A lysine just ahead of a helix marked this site, its backbone hydrogen-bonded directly to the backbone of the starting antibody's CDR-L3. The target was a ubiquitin-like domain-containing protein from Halobacteria, and the binder was an Fv.

Target: MSADDNRITLTIVSSSGDLEDEFPVKQKIQALKTSVMGRLNIDPDESEEYQLVYDGDPLASGKTLEELDIPDGAELVLEPEPEVI

Starting Fv: VH: EVKLEESGGGLVQPGGSMKLSCATSGFNSRKHELDWVRQSPEKGLEWVAEIEHSRYKIATYYAESVKGRFTISRDDSKRRVYLQMNTLRAEDTGIYYCTGHEGGNLPFAYWGQGTLVTVSA VL: DVVMTQTPLSLPVSLGNQASISCRSSQSLEVGPGISFVHWYLQKPGQSPKLLIYKASNRASGVPDRFSGSGSGTDFTLKISRVEAEDLGVYFCSQGMYEDTTFGSGTKLEIK

A model of the two together, with the target as the first chain:
């Protein structure tokens, strides 16, 4: 792997199952979310209805793992977005 | 239906300032993220800035070429997104589009008509 | 930044013939099996760009089925099976996977 292709290990926890894999640190959260939803058998086209959460904080879709300082080995929760009236 | 209408373009001298406005209609502030994309004959389409909806905090992003000079902002009560452009350069000349998307599924699904910004001595 | 290289830059075509436009990225744009964050836009003369194909192969609403997208990894193709006059304009590809969305330089589709 080249240095420009830095990756970290994440555990993604959801009601549909868990997964653990490596992800590029420069990848946007939206791309990460879409990828993991597909692998967890959740329709990736529903990505706007779900959020990724780290340490209680929902992650902004346009940020990267690097920009959010997500550590190697982090646990992220994939969950439906809360309803807002 | 989503509609986007840009305004505020025109002629400006290098070093000057200009504020673009994008009127939005049918826009869902929790679903639609808004961007500015510009187009010039020399560089084609260039992404300029993005503002995400404010469910927990406003997140803004800028192309490296405009960081520190441009500020994207929104006023949801007026249904408008703005681009404040300072310290303008000749290379900022182009047609500026307000664009919207629903996260990563339909990037730049909605485009306004564009407003021309000309930076010339 | 991810560089998106389009070929050809100009594509003269006879009406009714097939057109094929290539987009190559400097990095893989595959986010998962069969999912690539590459999008195609058409800008007709005097108009703003409009979304044509998203995630490599999905047609946007109202886009005729003579348009198709394919590809994976770094190599992506837009095909128009039978070119009509309303298809003329400039076609752009883009990537949305990595920070700072980037666009190809465009392919101008024009009548021979």
């Amino acid at each position: 792997m080249s240095a420009d292709d830095n990756r970290i290990t994440l555990t993604i926890v959801s009601s549909s199952g868990d997964l653990e894999d490596e992800f590029p640190v420069k990848q946007k959260i939206q791309a990460l979310k879409t990828s993991v939803m597909g692998r967890l058998n959740i329709d990736p086209d529903e990505s706007e209805e779900y959020q990724l959460v780290y340490d209680g904080d929902p992650l902004a879709s346009g940020k990267t793992l690097e920009e959010l300082d997500i550590p190697d080995g982090a646990e992220l929760v994939l969950e439906p977005e809360p309803e807002v009236i | 239906e989503v509609k986007l209408e840009e305004s505020g373009g025109g002629l400006v001298q290098p070093g000057g300032s200009m504020k673009l406005s994008c009127a939005t209609s049918g826009f869902n502030s929790r679903k639609h993220e808004l961007d500015w994309v510009r187009q010039s004959p020399e560089k084609g389409l260039e992404w300029v800035a993005e503002i995400e909806h404010s469910r927990y905090k406003i997140a803004t992003y800028y192309a490296e070429s405009v960081k520190g000079r441009f500020t994207i902002s929104r006023d949801d009560s007026k249904r408008r997104v703005y681009l404040q452009m300072n310290t303008l350069r000749a290379e900022d000349t182009g047609i500026y589009y307000c664009t919207g998307h629903e996260g990563g599924n339909l990037p730049f699904a909605y485009w306004g008509q564009g407003t021309l910004v000309t930076v010339s001595a | 930044d991810v560089v998106m290289t389009q070929t050809p830059l100009s594509l003269p075509v006879s009406l009714g013939n097939q057109a094929s436009i290539s987009c190559r990225s400097s990095q893989s744009l595959e986010v998962g099996p069969g999912i690539s964050f590459v999008h195609w836009y058409l800008q007709k003369p005097g108009q703003s760009p409009k979304l044509l194909i998203y995630k490599a192969s999905n047609r946007a609403s109202g886009v005729p089925d003579r348009f198709s997208g394919s590809g994976s990894g770094t190599d992506f193709t837009l095909k128009i099976s039978r070119v009509e006059a309303e298809d003329l304009g400039v076609y752009f590809c883009s990537q949305g996977m990595y920070e700072d969305t980037t666009f190809g330089s465009g392919t101008k589709l024009e009548i021979k």

All structures were computed, and each mutation was judged from the modelled interface, with nothing measured experimentally. Numbering runs sequentially along each chain. Binder residues carry VH or VL, and unprefixed residues belong to the target.

Trial 1 was VL Gly32→Phe in CDR-L1, where the glycine only grazed Ser35. The modelled interface improved greatly, and this became the running best. The ring lay against Gly38, Arg39 and Pro44, while nearby VL Val31 and VL Ile35 gained contact with Thr34. It probably covered a surface that glycine, lacking a side chain, had left bare.

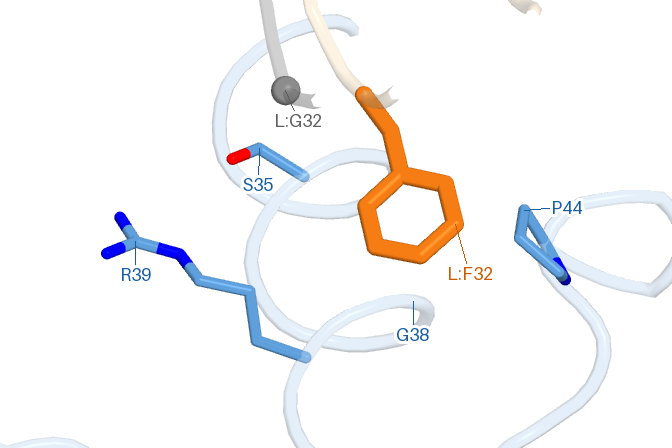
VL Gly32→Phe with Ser35, Gly38, Arg39 and Pro44, showing the old residue in gray, the new in orange and the target's in blue. The close-ups each come from a single predicted structure, whose polar contacts are dashed; the text goes by what most predictions agree on, which may be fewer bonds.

Trial 2 combined VH Glu52→Leu/VH Arg55→Lys/VL Gly96→Glu. In CDR-H2, the glutamate had touched Ala60 and hydrogen-bonded to the Gly62 backbone, and the arginine had paired with Glu81. The CDR-L3 glycine had scarcely reached Lys28, the lysine ahead of the helix. The combination came out ahead in the prediction, and all three mutations were carried forward.

VH Leu52 rested against Lys63, VH Lys55 kept the Glu81 salt bridge while contacting Gln51 and Pro58, and VL Glu96 formed a salt bridge with Lys28. The added charge pair was a plausible contributor, but this trial could not apportion credit.

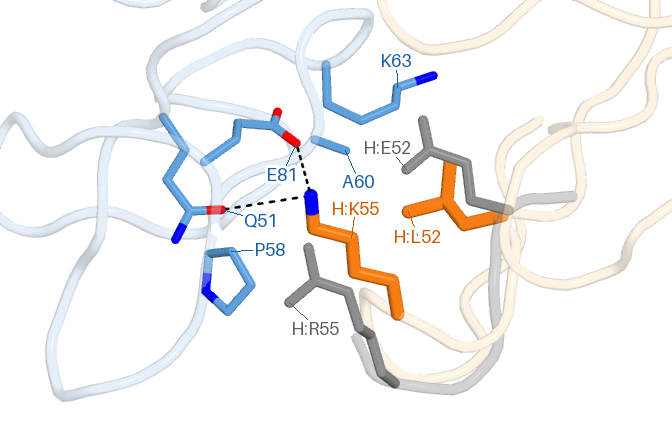
VH Glu52→Leu/VH Arg55→Lys with Gln51, Pro58, Ala60, Lys63 and Glu81, the old binder overlaid on the new pose.

Trial 3 was VH Arg30→Tyr/VH Lys57→Pro/VH Leu106→Met, one in each heavy-chain CDR. The arginine had no steady partner, the lysine paired with Asp57, and the leucine touched Gln30. Predicted binding was about unchanged, so the running best stayed. None of the new residues held a lasting target contact. Either the lost contacts mattered little or opposing effects cancelled.

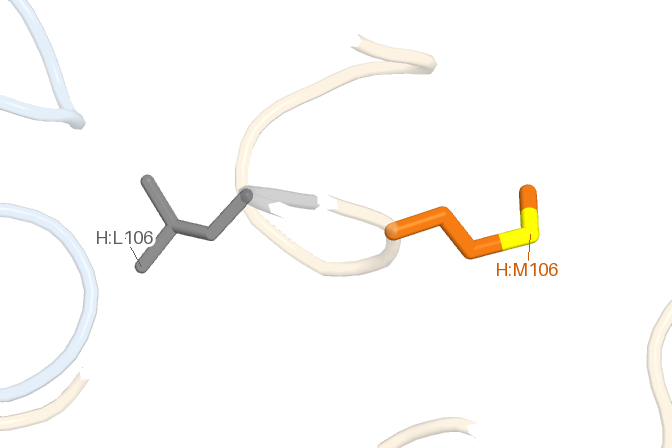
VH Leu106→Met, with the old binder overlaid on the new pose.

Trial 4 made VH Lys57→Tyr/VH Leu106→Phe/VL Phe37→Leu. The VH residues had contacted Asp57 and Gln30 respectively, and the CDR-L1 phenylalanine had covered Gln30 and Ala31. The variant underperformed badly in silico. The pose shifted, neither new aromatic found a steady partner, and VL Leu37 kept only Ala31. Reduced packing on the helix may have contributed, though no single mutation could be blamed.

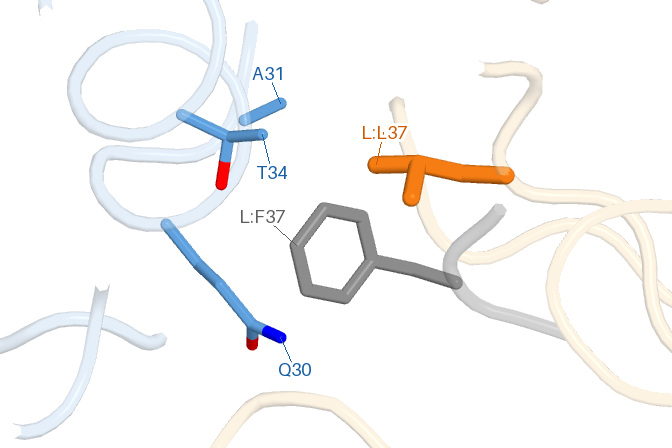
VL Phe37→Leu with Gln30, Ala31 and Thr34.

Trial 5 changed that same ring over Gln30 and Ala31 by itself, with VL Phe37→Tyr. It finished level in the prediction and was not kept. Tyrosine preserved the packing and added hydrogen bonds to Gln30 and Thr34, which perhaps only repaid the cost of taking its hydroxyl out of water.

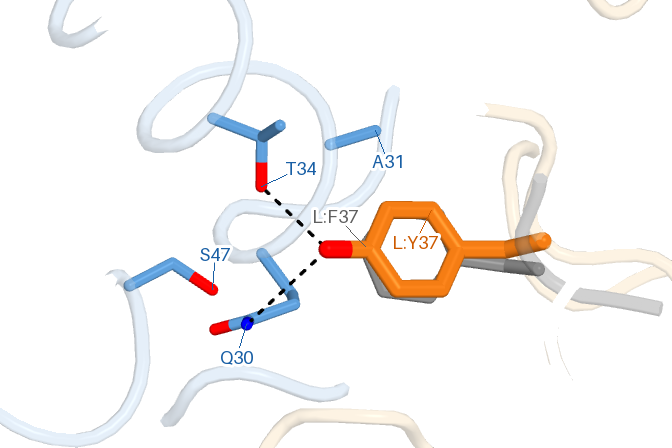
VL Phe37→Tyr with Gln30, Ala31, Thr34 and Ser47.

Trial 6, VL Glu96→Ile, replaced the salt-bridge partner of Lys28. It was predicted to destabilize the complex. Isoleucine made only glancing contact with the lysine, and VL Glu99 lost its hydrogen bond to Thr64. Contacts gained elsewhere did not compensate, suggesting that a negative charge facing Lys28 was useful in its own right.

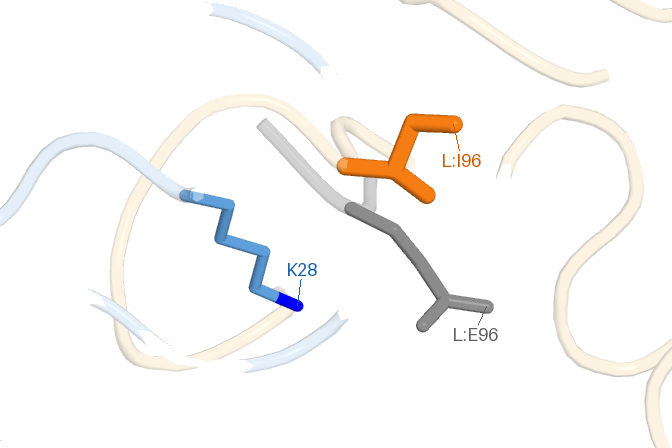
VL Glu96→Ile with Lys28.

Trial 7 was VH Tyr56→Arg in CDR-H2, where the tyrosine lay across Pro58, Leu59 and Ala60. The modelled interface deteriorated sharply. Arginine left that patch to pair with Asp57, while the salt bridges from VH Lys57 to Asp57 and from VH Glu50 to Lys63 disappeared. Aromatic faces sit well against proline, and exchanging one Asp57 partner for another probably offered nothing for the lost packing.

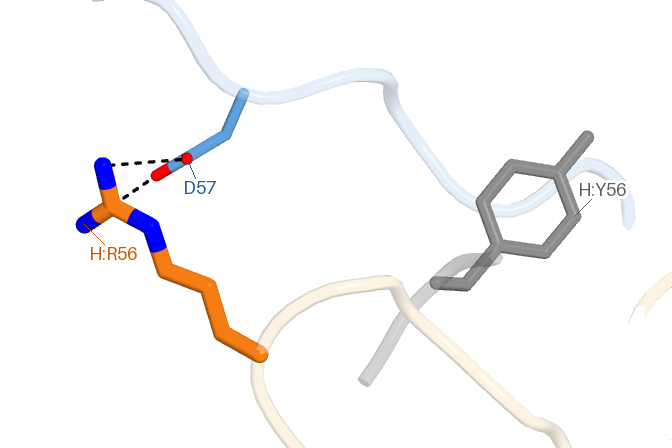
VH Tyr56→Arg with Asp57, the old binder overlaid on the new pose.

Trial 8 was VL Glu99→Gln in CDR-L3. The glutamate had bonded to Thr64 and to Lys26, the latter through both backbone and salt bridge, but sat near the acidic Glu66 and Glu67. Predicted stability hardly moved, and the running best stood. Glutamine kept the backbone and Thr64 hydrogen bonds, so relief from repulsion may have balanced the lost salt bridge.

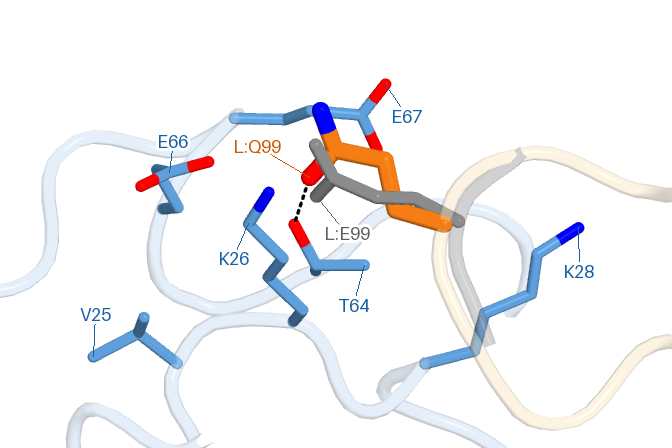
VL Glu99→Gln with Val25, Lys26, Lys28, Thr64, Glu66 and Glu67.

Trial 9, VL Ile35→Arg, altered a CDR-L1 residue resting on Thr34 and Pro44. It performed about equally in silico and was not adopted. Arginine retained Thr34 and swapped the Pro44 contact for a salt bridge with Asp45, apparently an even trade.

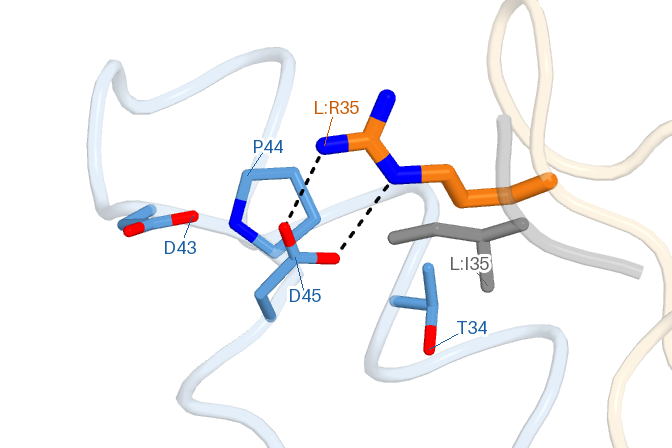
VL Ile35→Arg with Thr34, Asp43, Pro44 and Asp45.

Trial 10 combined VH Tyr56→Glu/VL Val31→Thr/VL Asp100→Ala. The tyrosine had covered Pro58 through Ala60, the valine had touched Ala31, Thr34 and Ser35, and the aspartate had sat near the like-charged Glu67. The set came out far behind in the prediction. VH Glu56 and VL Ala100 had no steady contacts, while VL Thr31 touched Ala31 and bonded to Ser35 through its backbone. Losing the tyrosine was the likely problem given trial 7, although it was not isolated here.

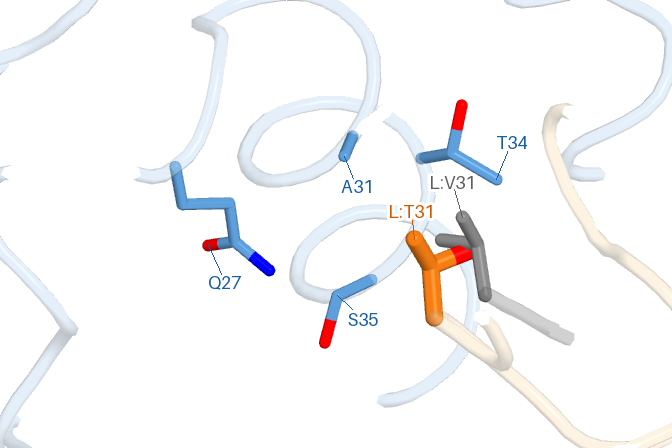
VL Val31→Thr with Gln27, Ala31, Thr34 and Ser35.

Trial 11 made VH Tyr56→Val alone, again replacing the ring on Pro58, Leu59 and Ala60. It was predicted to impair binding severely. Valine made no lasting target contact, and the salt bridges to Asp57 and Lys63 were lost. Hydrophobicity alone seemed insufficient: the position probably needed the ring's reach and flat face, which may also have steadied neighbouring residues.

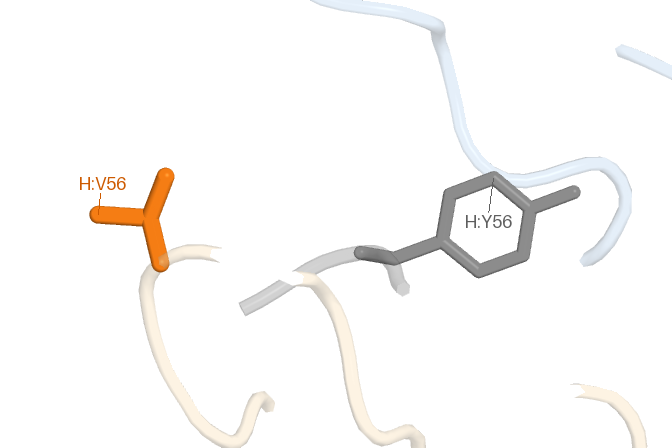
VH Tyr56→Val, with the old binder overlaid on the new pose.

Trial 12 was VH Leu106→Met on its own, at the CDR-H3 residue touching Gln30. It outperformed the running best in silico and replaced it. Methionine had no steady target contact, so direct contacts did not explain the gain. The effect may have been indirect, since VH Asn105 gained a hydrogen bond to Gln30 and VL Phe32 recovered the Arg39 contact lost in trial 2. The companion mutations in trial 3 may have masked this benefit.

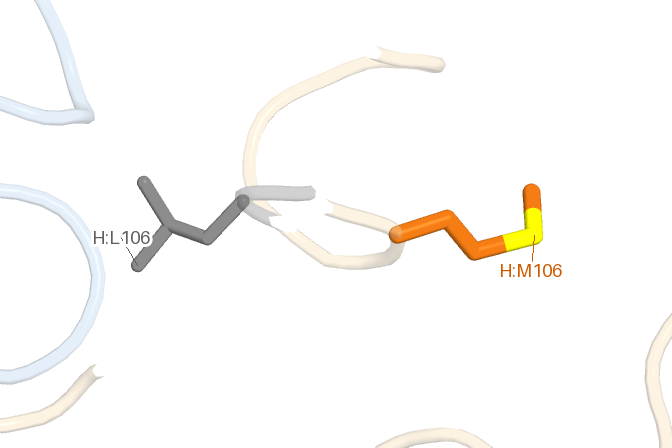
VH Leu106→Met, with the previous binder superimposed on the new pose.

Trial 13 was VH Lys55→Arg/VH Tyr56→Asp/VL Phe32→Tyr. By then the lysine had no steady partner, the tyrosine touched Pro58 and Ala60, and the phenylalanine covered Gly38, Arg39 and Pro44. The set was predicted to destabilize the complex greatly. In a shifted pose, VH Arg55 paired with the target's Asp55, VH Asp56 held no contact, and VL Tyr32 bonded to the Gly38 backbone but lost Arg39. The result fitted the other losses of VH Tyr56, leaving the effects of the two accompanying mutations unresolved.

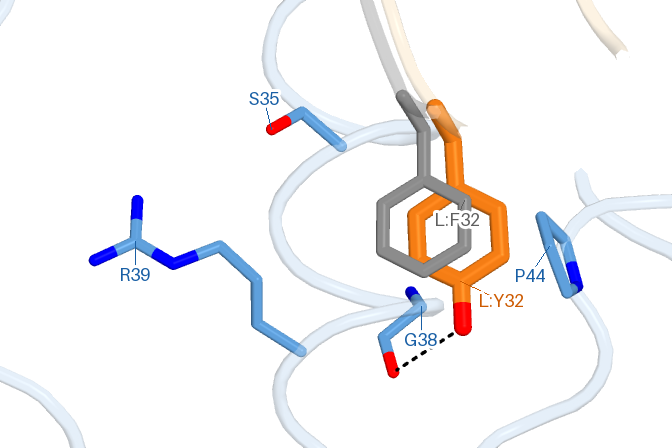
VL Phe32→Tyr with Ser35, Gly38, Arg39 and Pro44.

Trial 14, VH Gly104→Tyr, changed a CDR-H3 glycine whose backbone bonded to Glu48. The modelled interface was about as good as before, and the glycine stayed. Tyrosine kept that bond and leaned on Gln30 and Ser61, but VH Asn105 lost a hydrogen bond to Glu48. There appeared to be room for a ring, with no net reward.

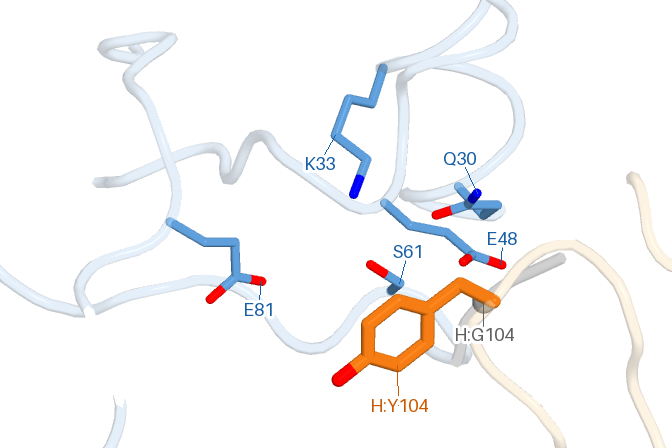
VH Gly104→Tyr with Gln30, Lys33, Glu48, Ser61 and Glu81.

Trial 15 was VH Gly103→Arg, at the adjacent glycine, which only brushed Glu48. It fell far behind in the prediction. Arginine formed a salt bridge with Glu81, but VH Gly104 lost its bond to Glu48, VH Asn105 its bond to Gln30, and VH Leu52 its contact with Lys63. The loop may have needed glycine's small size or backbone freedom to place its hydrogen bonds.

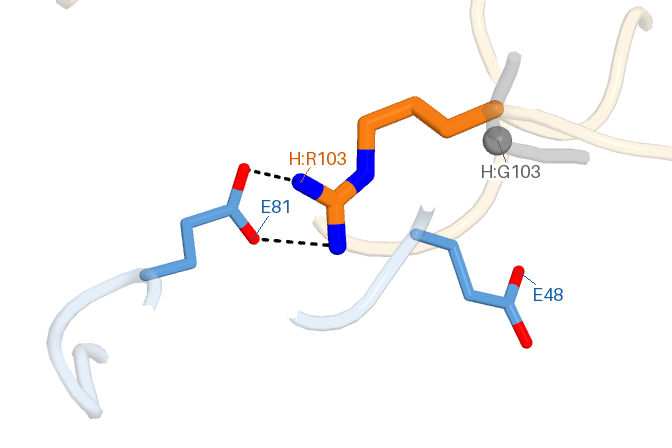
VH Gly103→Arg with Glu48 and Glu81.

The overall best was the design from trial 12, which came out far ahead of the start in the prediction and had a confidently modelled interface. It carried VH Glu52→Leu/VH Arg55→Lys/VH Leu106→Met and VL Gly32→Phe/VL Gly96→Glu.

Final Fv: VH: EVKLEESGGGLVQPGGSMKLSCATSGFNSRKHELDWVRQSPEKGLEWVAEILHSKYKIATYYAESVKGRFTISRDDSKRRVYLQMNTLRAEDTGIYYCTGHEGGNMPFAYWGQGTLVTVSA VL: DVVMTQTPLSLPVSLGNQASISCRSSQSLEVFPGISFVHWYLQKPGQSPKLLIYKASNRASGVPDRFSGSGSGTDFTLKISRVEAEDLGVYFCSQEMYEDTTFGSGTKLEIK

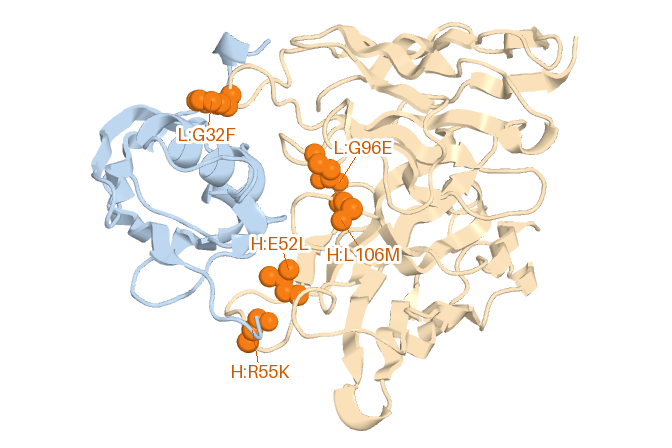
The whole final complex, with the target pale blue, the binder pale orange and side chains that differ from the start as orange spheres.

Against this target, the predictions favored aromatic rings on two proline-containing patches, VL Phe32 on Gly38, Arg39 and Pro44 and VH Tyr56 on Pro58 and Ala60, together with an acid at VL 96 facing Lys28. In CDR-H3 they favored glycine at VH 103 and methionine at VH 106, probably to support the loop's hydrogen bonds to Gln30 and Glu48. They accepted either Phe or Tyr at VL 37, Ile or Arg at VL 35, Glu or Gln at VL 99, and Gly or Tyr at VH 104.

They disfavored every variant that replaced VH Tyr56, whether with a charged or a small aliphatic side chain, as well as isoleucine opposite Lys28 and arginine at VH 103. A new salt bridge was not enough to improve predicted binding when it came from a lone arginine mutation that displaced existing packing or hydrogen bonds.